# Redesigning a nanobody against a cyanobacterial TIGR03792 protein

Our target is a cyanobacterial protein of the TIGR03792 family, from Cyanobacteriota.

Target sequence: MVIEFLRIEVTAQYREQYLQLDREIWTTALAKCPGFISKEVLLNPNKPAEVILIIRWASREEWKSTSCQLLAEVEAQFALATGSIHHQIIESVEYQVIAQ

Starting nanobody, numbered sequentially along the chain: EVQLVESGGGVVQPGGSLRLSCAASGFTDDFDIMYWYRQAAGIERELIASIVTGGKSLYVDSVKGRFTISRDNSENTMYLQMNSLRAEDTGLYYCARYPLDPDRPSTYPDRENDYWGQGTLVTVSS

Predicted starting complex, target first:
């Protein structure tokens, strides 16, 4: 199992709207991808302009096999929907999950 | 080296038409998203249309039915056909490209890696 960790900076005033669009567009699309397990959204109450995404995949192979065409279509839709809402990935990390 | 060059801007009367071109060079990726943005004076740049390699074209409501984005992969050129032009369409038009790399570190694209042209001016006035 592999985890994608994404730290995203987003204009604080529009964070709630950003998260709604992210759920409707990105989460909806990822839920159909082979190997997708879950996506969690974390908010730090002391950082109103920050969002953390935790995306779990069954394997790295399945995660990396996601169609570039699908990813491009989802991003194109998301870019149009978010419009002028500033958002940027400021940290991206891959974790391998090990059993304890 | 990646380059984008816009052309086809000019002055037209309301109701007129223009066709913008975006010539792209230096690309090695199989998949990308190409965009048209516009910027009127004193306003933030607005995304107006997008096209995905081998895929769909998308538009904002303000241009839907009037503008058509297309691309010719054999010439590495994207076009924006603009019909029924209005005064509010006046602005500097930019093309942009986001390459999709299968080896990138995340599922979500990093927008800070977009490539941009210098823009072509469209003026709609009587």
């Amino acid at each position: 199992m592999v985890i994608e960790f994404l730290r995203i900076e987003v204009t604080a005033q529009y964070r709630e709207q950003y998260l709604q669009l992210d759920r409707e567009i990105w989460t909806t699309a990822l839920a159909k991808c082979p190997g997708f397990i879950s996506k969690e959204v974390l908010l730090n109450p002391n950082k109103p302009a920050e969002v953390i995404l935790i995306i779990r995949w069954a394997s790295r192979e399945e995660w990396k096999s996601t169609s570039c065409q699908l990813l491009a279509e989802v991003e194109a839709q998301f870019a149009l929907a978010t419009g002028s809402i500033h958002h940027q990935i400021i940290e991206s990390v891959e974790y391998q999950v090990i059993a304890q | 080296e990646v380059q984008l060059v816009e052309s086809g801007g000019g002055v037209v009367q309301p109701g007129g038409s223009l066709r913008l071109s975006c010539a792209a060079s230096g690309f090695t990726d199989d998949f990308d998203i190409m965009y048209w943005y516009r910027q009127a004076a004193g306003i933030e740049r607005e995304l107006i249309a997008s096209i995905v390699t081998g895929g769909k074209s998308l538009y904002v409501d303000s241009v839907k039915g009037r503008f058509t984005i297309s691309r010719d992969n054999s010439e590495n050129t994207m076009y924006l056909q603009m019909n029924s032009l209005r005064a509010e369409d006046t602005g500097l038009y930019y093309c942009a490209r986001y390459p999709l790399d299968p080896d990138r570190p995340s599922t979500y694209p990093d927008r800070e890696n977009d490539y941009w042209g210098q823009g072509t001016l469209v003026t709609v006035s009587s």

Every structure and every effect on binding here is a computer prediction, not a measurement.

## Round 1: P109G + E112R

We begin in the binder's CDR3 loop with P109G + E112R, and the design is predicted to bind more tightly. P109 rests against target W26 and E75, whereas glycine hydrogen-bonds to E75 through its backbone. R112 keeps the glutamate's contact with target Q88, reaches I90 and bonds to the backbone of I89. Flexibility and a longer reach may both help, but we cannot separate them. This becomes the current lead.

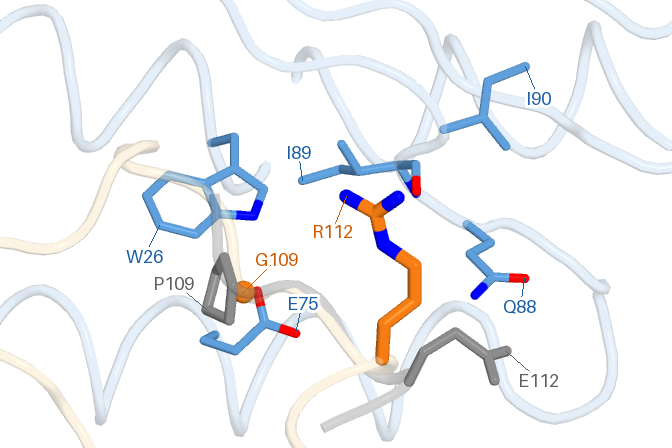
P109G + E112R, with old side chains in gray, new ones in orange, and target W26, E75, Q88, I89 and I90 in blue. Here and below, any dashes link polar atoms that lie close in one sampled model; some don't hold up in repeat predictions, and the text doesn't count them.

## Round 2: R104T + S106L + T107V

Still in CDR3, R104T + S106L + T107V comes out far behind in the prediction. T104 loses arginine's contacts with target K64 and L71, and L106, like the serine, only grazes the surface. V107 still meets target W26, but threonine's hydrogen bonds to E4 and W63 disappear. Valine has a methyl in place of the hydroxyl, which plausibly explains part of the loss.

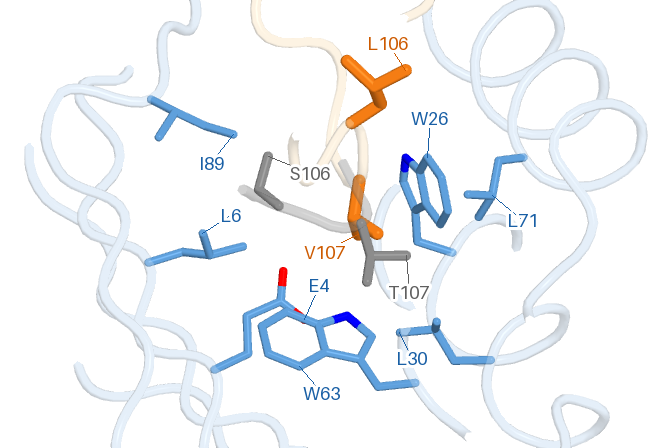
T107V + S106L near target E4, W26, W63 and L71.

## Round 3: V52I + Y108L

With V52I + Y108L, predicted binding is much weaker. In CDR2, isoleucine keeps target A72 but loses E73. In CDR3, leucine still lies against target L6, W26 and L53, yet cannot make tyrosine's hydrogen bonds to D22 and K39. That pocket seems to need more than a greasy filling, though V52I may share the blame.

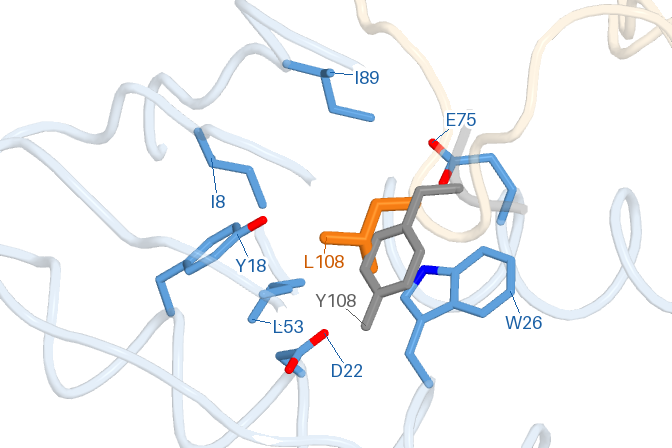
Y108L among target I8, D22, W26 and L53.

## Round 4: V52T + L100I + G109L

V52T + L100I + G109L is inferior to the current lead by the score. T52 and, in CDR3, I100 keep their predecessors' neighbors on the target helix around A72. L109 trades glycine's backbone bond to target E75 for packing, and binder T107 slips off target W26. Position 109 is our suspect, since its interaction changes in kind.

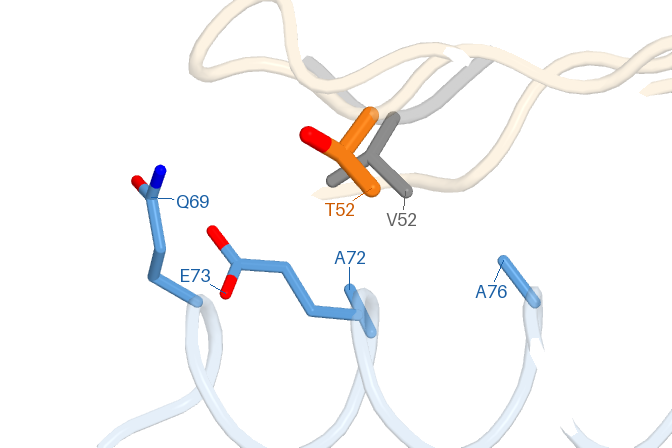
V52T beside target Q69, A72, E73 and A76.

## Round 5: P102F + R104L + G109M

Three CDR3 replacements, P102F + R104L + G109M, put the design far behind in the prediction. P102 only brushes target C68, and phenylalanine finds no stable partner. L104 retains the backbone bond to target K64 but loses L71. M109 touches target L71 and E75 without glycine's hydrogen bond. Extra hydrophobic bulk apparently cannot make up for those losses.

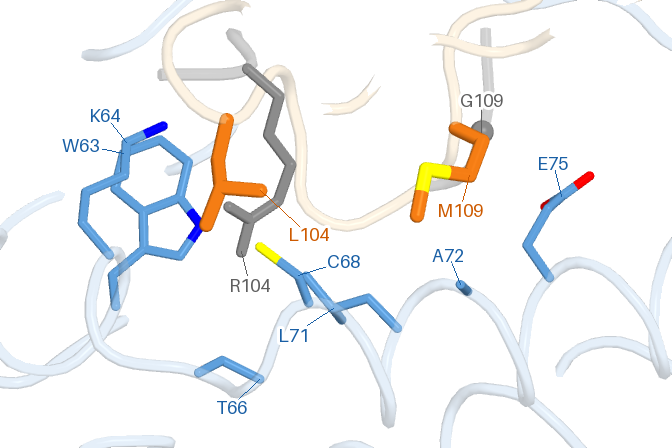
R104L + G109M with target K64, C68, L71 and E75.

## Round 6: G109F + D110S

The G109F + D110S variant is predicted to bind more weakly. Phenylalanine spreads over target W26, L71, A72 and E75, but again the backbone bond goes. The shorter S110 nearly loses aspartate's contact with target I89, and binder P105 loses its bond to target S92. A large residue at 109 may displace the loop, though no round tests that alone.

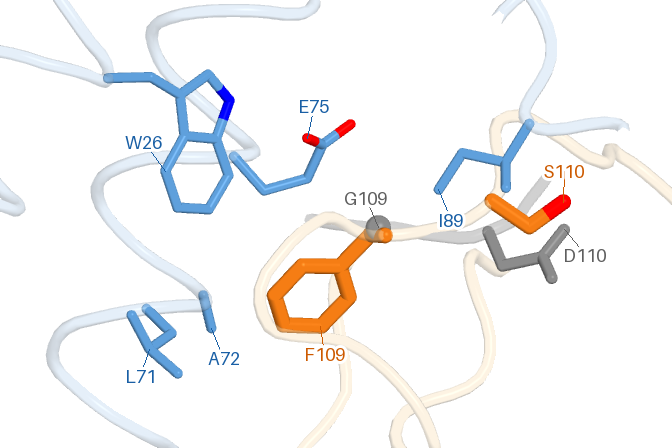
G109F + D110S with target W26, L71, A72, E75 and I89.

## Round 7: Y108T

On its own, Y108T comes out behind in the prediction. Threonine touches target L6, L53 and I89, but gives up W26 and the hydrogen bonds to D22 and K39. Binder R104 also lets go of target K64 and L71. Together with round 3, this suggests the pocket favors a large ring that carries a hydroxyl out to those charged residues.

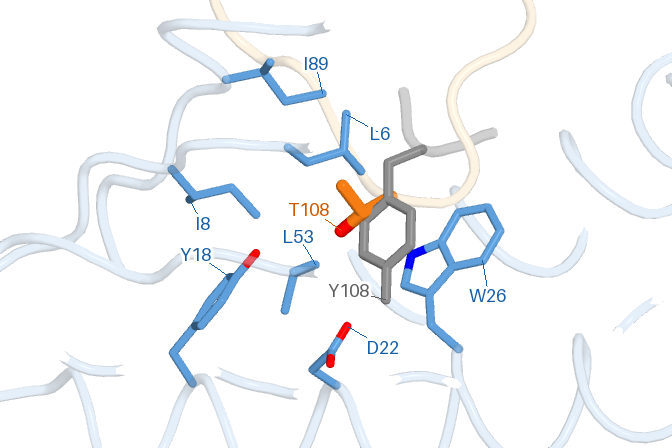
Y108T among target L6, D22, W26, L53 and I89.

## Round 8: V52T + K56S

Over in CDR2, V52T + K56S leaves predicted binding about the same. Threonine, close to valine in shape, keeps target A72 and E73. Serine hydrogen-bonds to E73, which lysine only skims. A new hydrogen bond, then, need not bring a gain, and we keep the current lead.

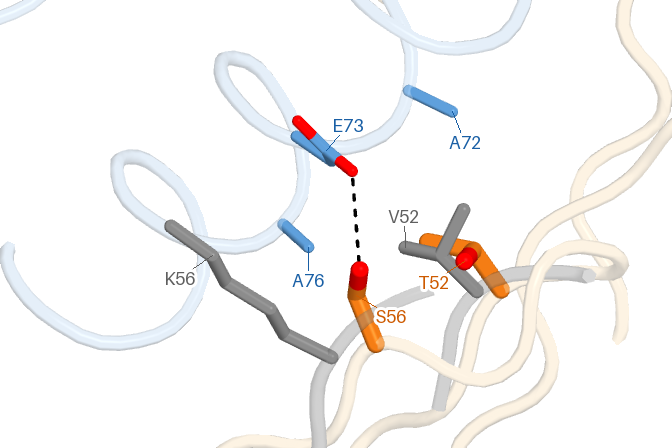
V52T + K56S beside target A72, E73 and A76.

## Round 9: P105L

By the score, P105L is level with the current lead. This CDR3 proline makes a backbone hydrogen bond to target S92, while leucine sits loosely near E4, W63, K64 and S92. Binder S106 gains contact with target L6, so the lost bond is perhaps dispensable or compensated.

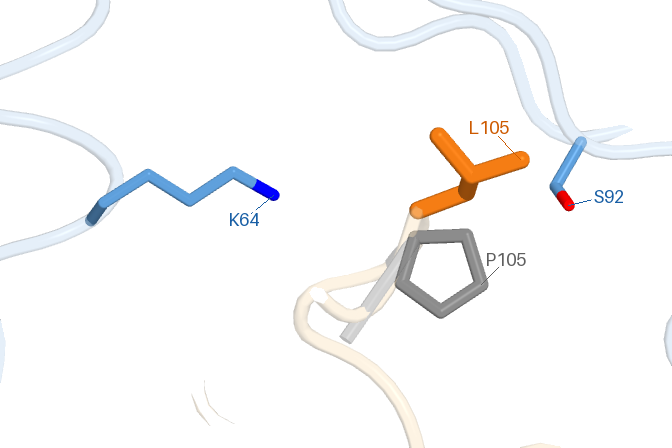
P105L near target K64 and S92.

## Round 10: P105F

At the same position, P105F weakens predicted binding. The ring lies along target S92, V93 and E94, and the backbone bond switches from S92 to K64. Since leucine is tolerated without the S92 bond, the cost may come from shifting the loop to fit a rigid aromatic group.

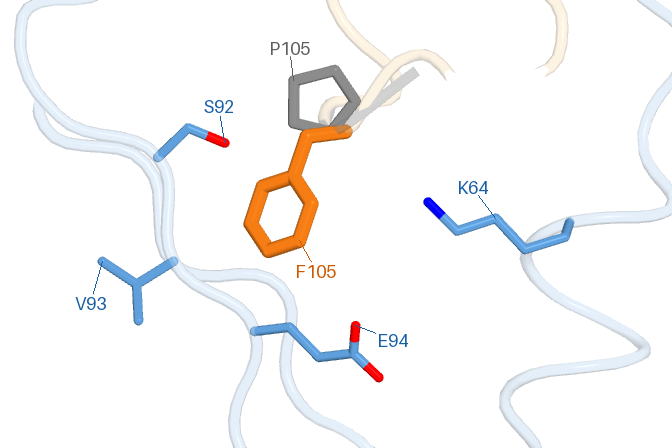
P105F with target K64, S92, V93 and E94.

## Round 11: F31V

Now to CDR1, where F31V comes out ahead in the prediction. Phenylalanine covers target C68, Q69 and A72. Valine touches only C68, while binder T53 gains a backbone hydrogen bond to target Q69. The smaller side chain may let neighboring CDR2 settle against the helix. We carry F31V forward in the current lead.

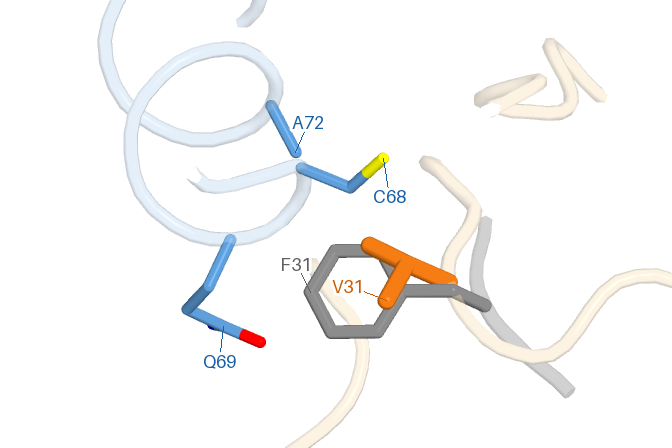
F31V beside target C68, Q69 and A72.

## Round 12: K56T + P105L

Against this updated lead, K56T + P105L makes little difference to the score. K56 now rests on target E73, which threonine scarcely reaches. L105 again gives up the bond to target S92, while binder T107 picks up target L71. Neither of the two old contacts appears essential.

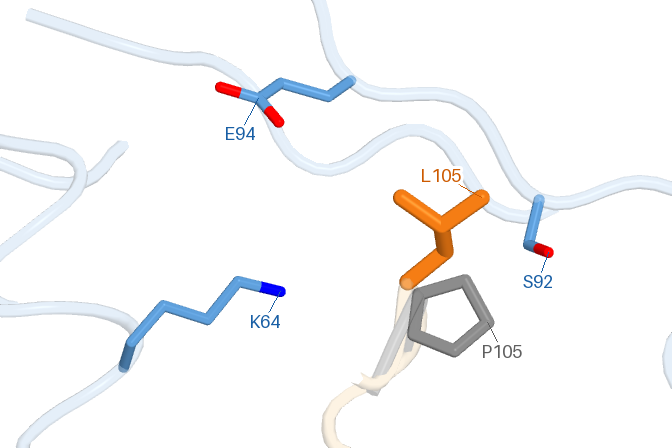
P105L near target K64, S92 and E94.

## Round 13: D29F + K56T + L100I

The prediction for D29F + K56T + L100I is roughly a tie. CDR1 position 29 has no lasting target contact with either side chain, and T56 loses target E73. I100 covers target C68, L71 and A72 just as leucine does, as we might expect of an equally sized hydrophobic residue. The current lead stays.

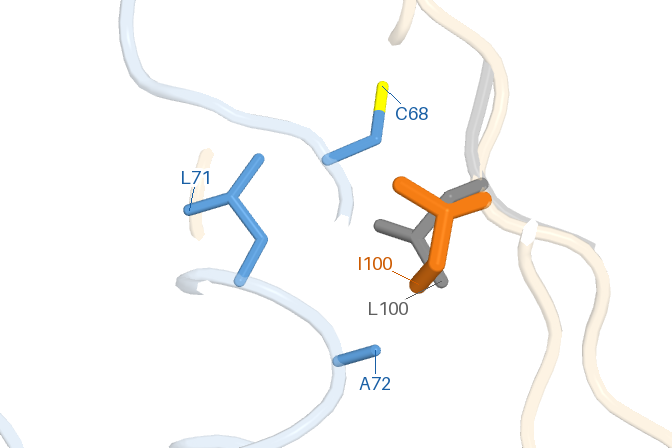
L100I against target C68, L71 and A72.

## Round 14: L58W + T107G + R111V

L58W + T107G + R111V is predicted to bind more weakly. In CDR2, tryptophan adds target E73 and L80 to leucine's A76 and Q77. Binder position 111 makes only glancing contact either way. G107 loses threonine's bonds to target E4 and W63 and most of its contact with W26. As in round 2, removing T107 is a likely but unproven cause.

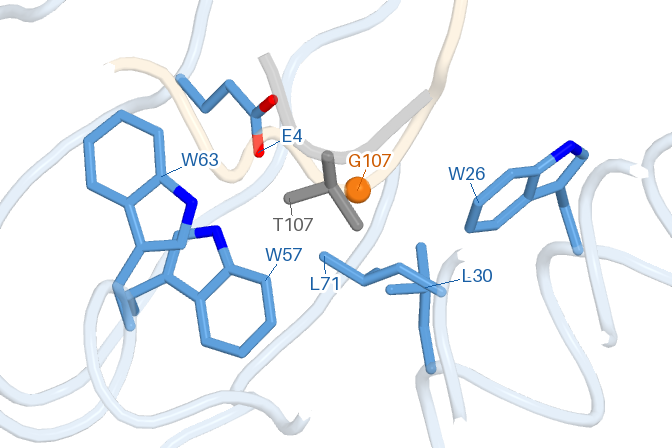
T107G among target E4, W26, W63 and L71.

## Round 15: V52T + L100I

With V52T + L100I, the score hardly moves. T52 retains target A72 and E73, and I100 retains C68, L71 and A72. Binder K56 gains a salt bridge to target E73, while binder T53 loses its bond to target Q69. This points toward G109L as the problem in round 4, although the lead has changed since.

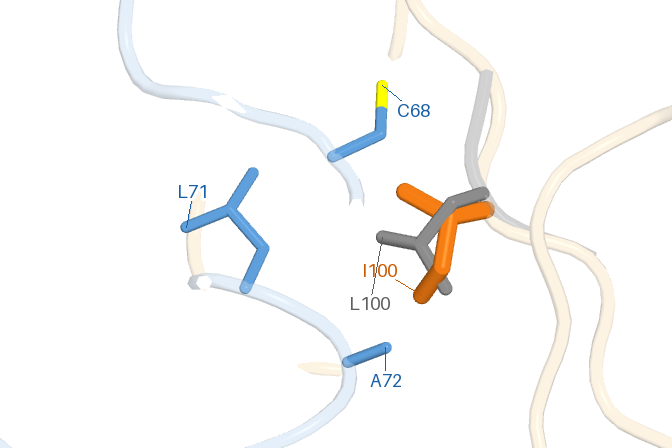
L100I beside target C68, L71 and A72.

## Round 16: D103N + P105T

Back in CDR3, D103N + P105T comes out about even in the prediction. Neutral asparagine loses aspartate's salt bridge to target R60. T105 keeps the backbone bond to target S92 and adds one through its side chain. These effects may cancel, or both may be minor.

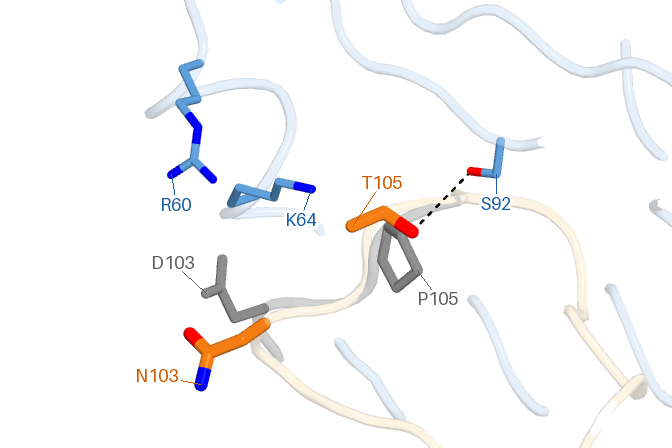
D103N + P105T with target R60, K64 and S92.

## Round 17: P105L

Tried alone on the lead containing V31, P105L again leaves predicted binding essentially unchanged. Proline's bond to target S92 gives way to loose contacts, and binder T107 gains target L71. The position seems to accept leucine without profiting from it.

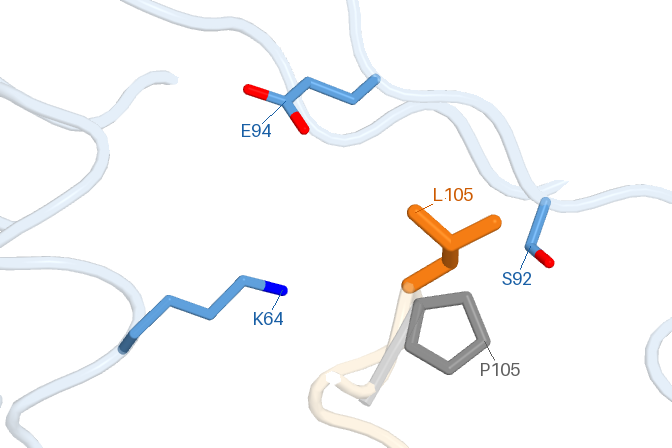
P105L beside target K64, S92 and E94.

## Round 18: V52T

V52T by itself is neither superior nor inferior by the score. Contact with target A72 and E73 persists, although binder T53 and R112 lose their bonds to target Q69 and I90, respectively. Shape may matter more than polarity at position 52.

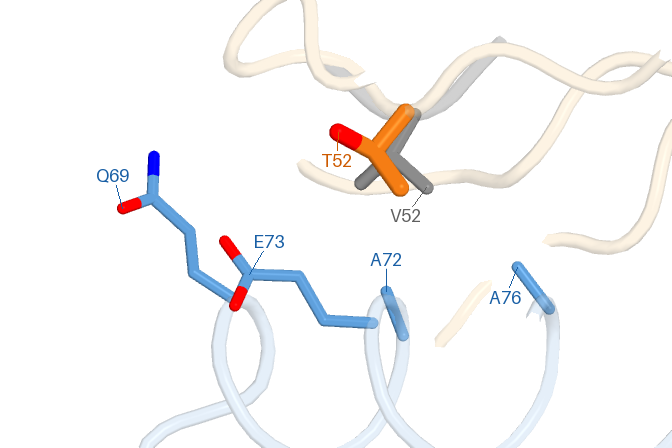
V52T against target Q69, A72, E73 and A76.

## Round 19: K56T + L100I + D114L

K56T + L100I + D114L is predicted to bind more tightly and becomes the current lead. The contacts do not explain why. T56 loses target E73, I100 keeps leucine's partners, and binder R112 loses some contact with target I89 and I90. Position 114, late in CDR3, has no stable target partner before or after. Round 13 makes an indirect effect of D114L plausible, but that design also carries D29F, so the replacement is not isolated.

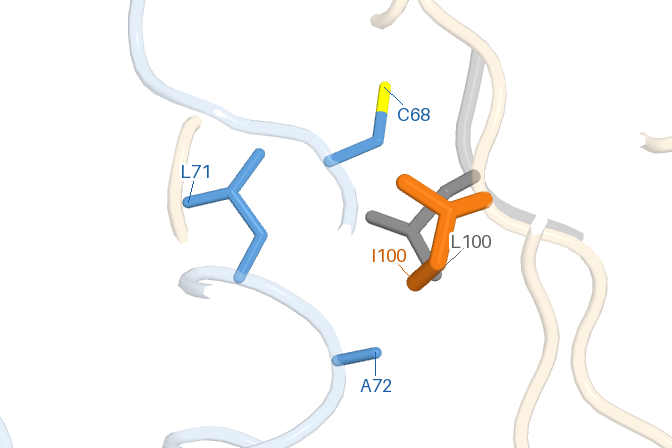
L100I with target C68, L71 and A72.

## F31V + K56T + L100I + P109G + E112R + D114L

Our best design combines rounds 1, 11 and 19. It is predicted to bind much more tightly than the starting nanobody, with a confidently modelled interface.

Final sequence: EVQLVESGGGVVQPGGSLRLSCAASGFTDDVDIMYWYRQAAGIERELIASIVTGGTSLYVDSVKGRFTISRDNSENTMYLQMNSLRAEDTGLYYCARYPIDPDRPSTYGDRRNLYWGQGTLVTVSS

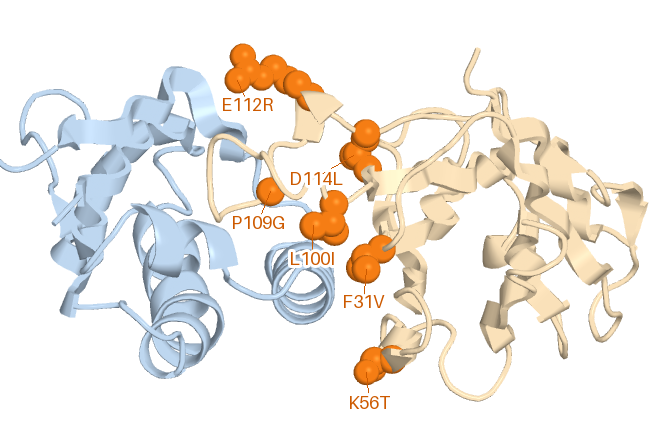
The whole final complex, with the target in pale blue, the binder in pale orange and side chains that differ from the start as orange spheres.

So what does this target want? The predictions favor a CDR3 that combines packing with well-placed hydroxyls: Y108 reaching target D22 and K39, and T107 bonding to target E4 and W63, both against W26. Around them, the favored designs keep R104 at target K64 and L71, glycine at 109 beside target E75, and R112 along the target strand at Q88 and I89.

Along the target helix from C68 to L80, the predictions favor modest, mostly aliphatic binder side chains: valine at 31, valine or threonine at 52, and leucine or isoleucine at 100. Binder I33, Y35, L47, L58 and V60 complete that face, while positions 56 and 103 appear tolerant.

The predictions argue against replacing Y108 or putting phenylalanine at 105. On the less direct evidence of combined replacements, they also disfavor bulk at 109 and the loss of R104 or T107.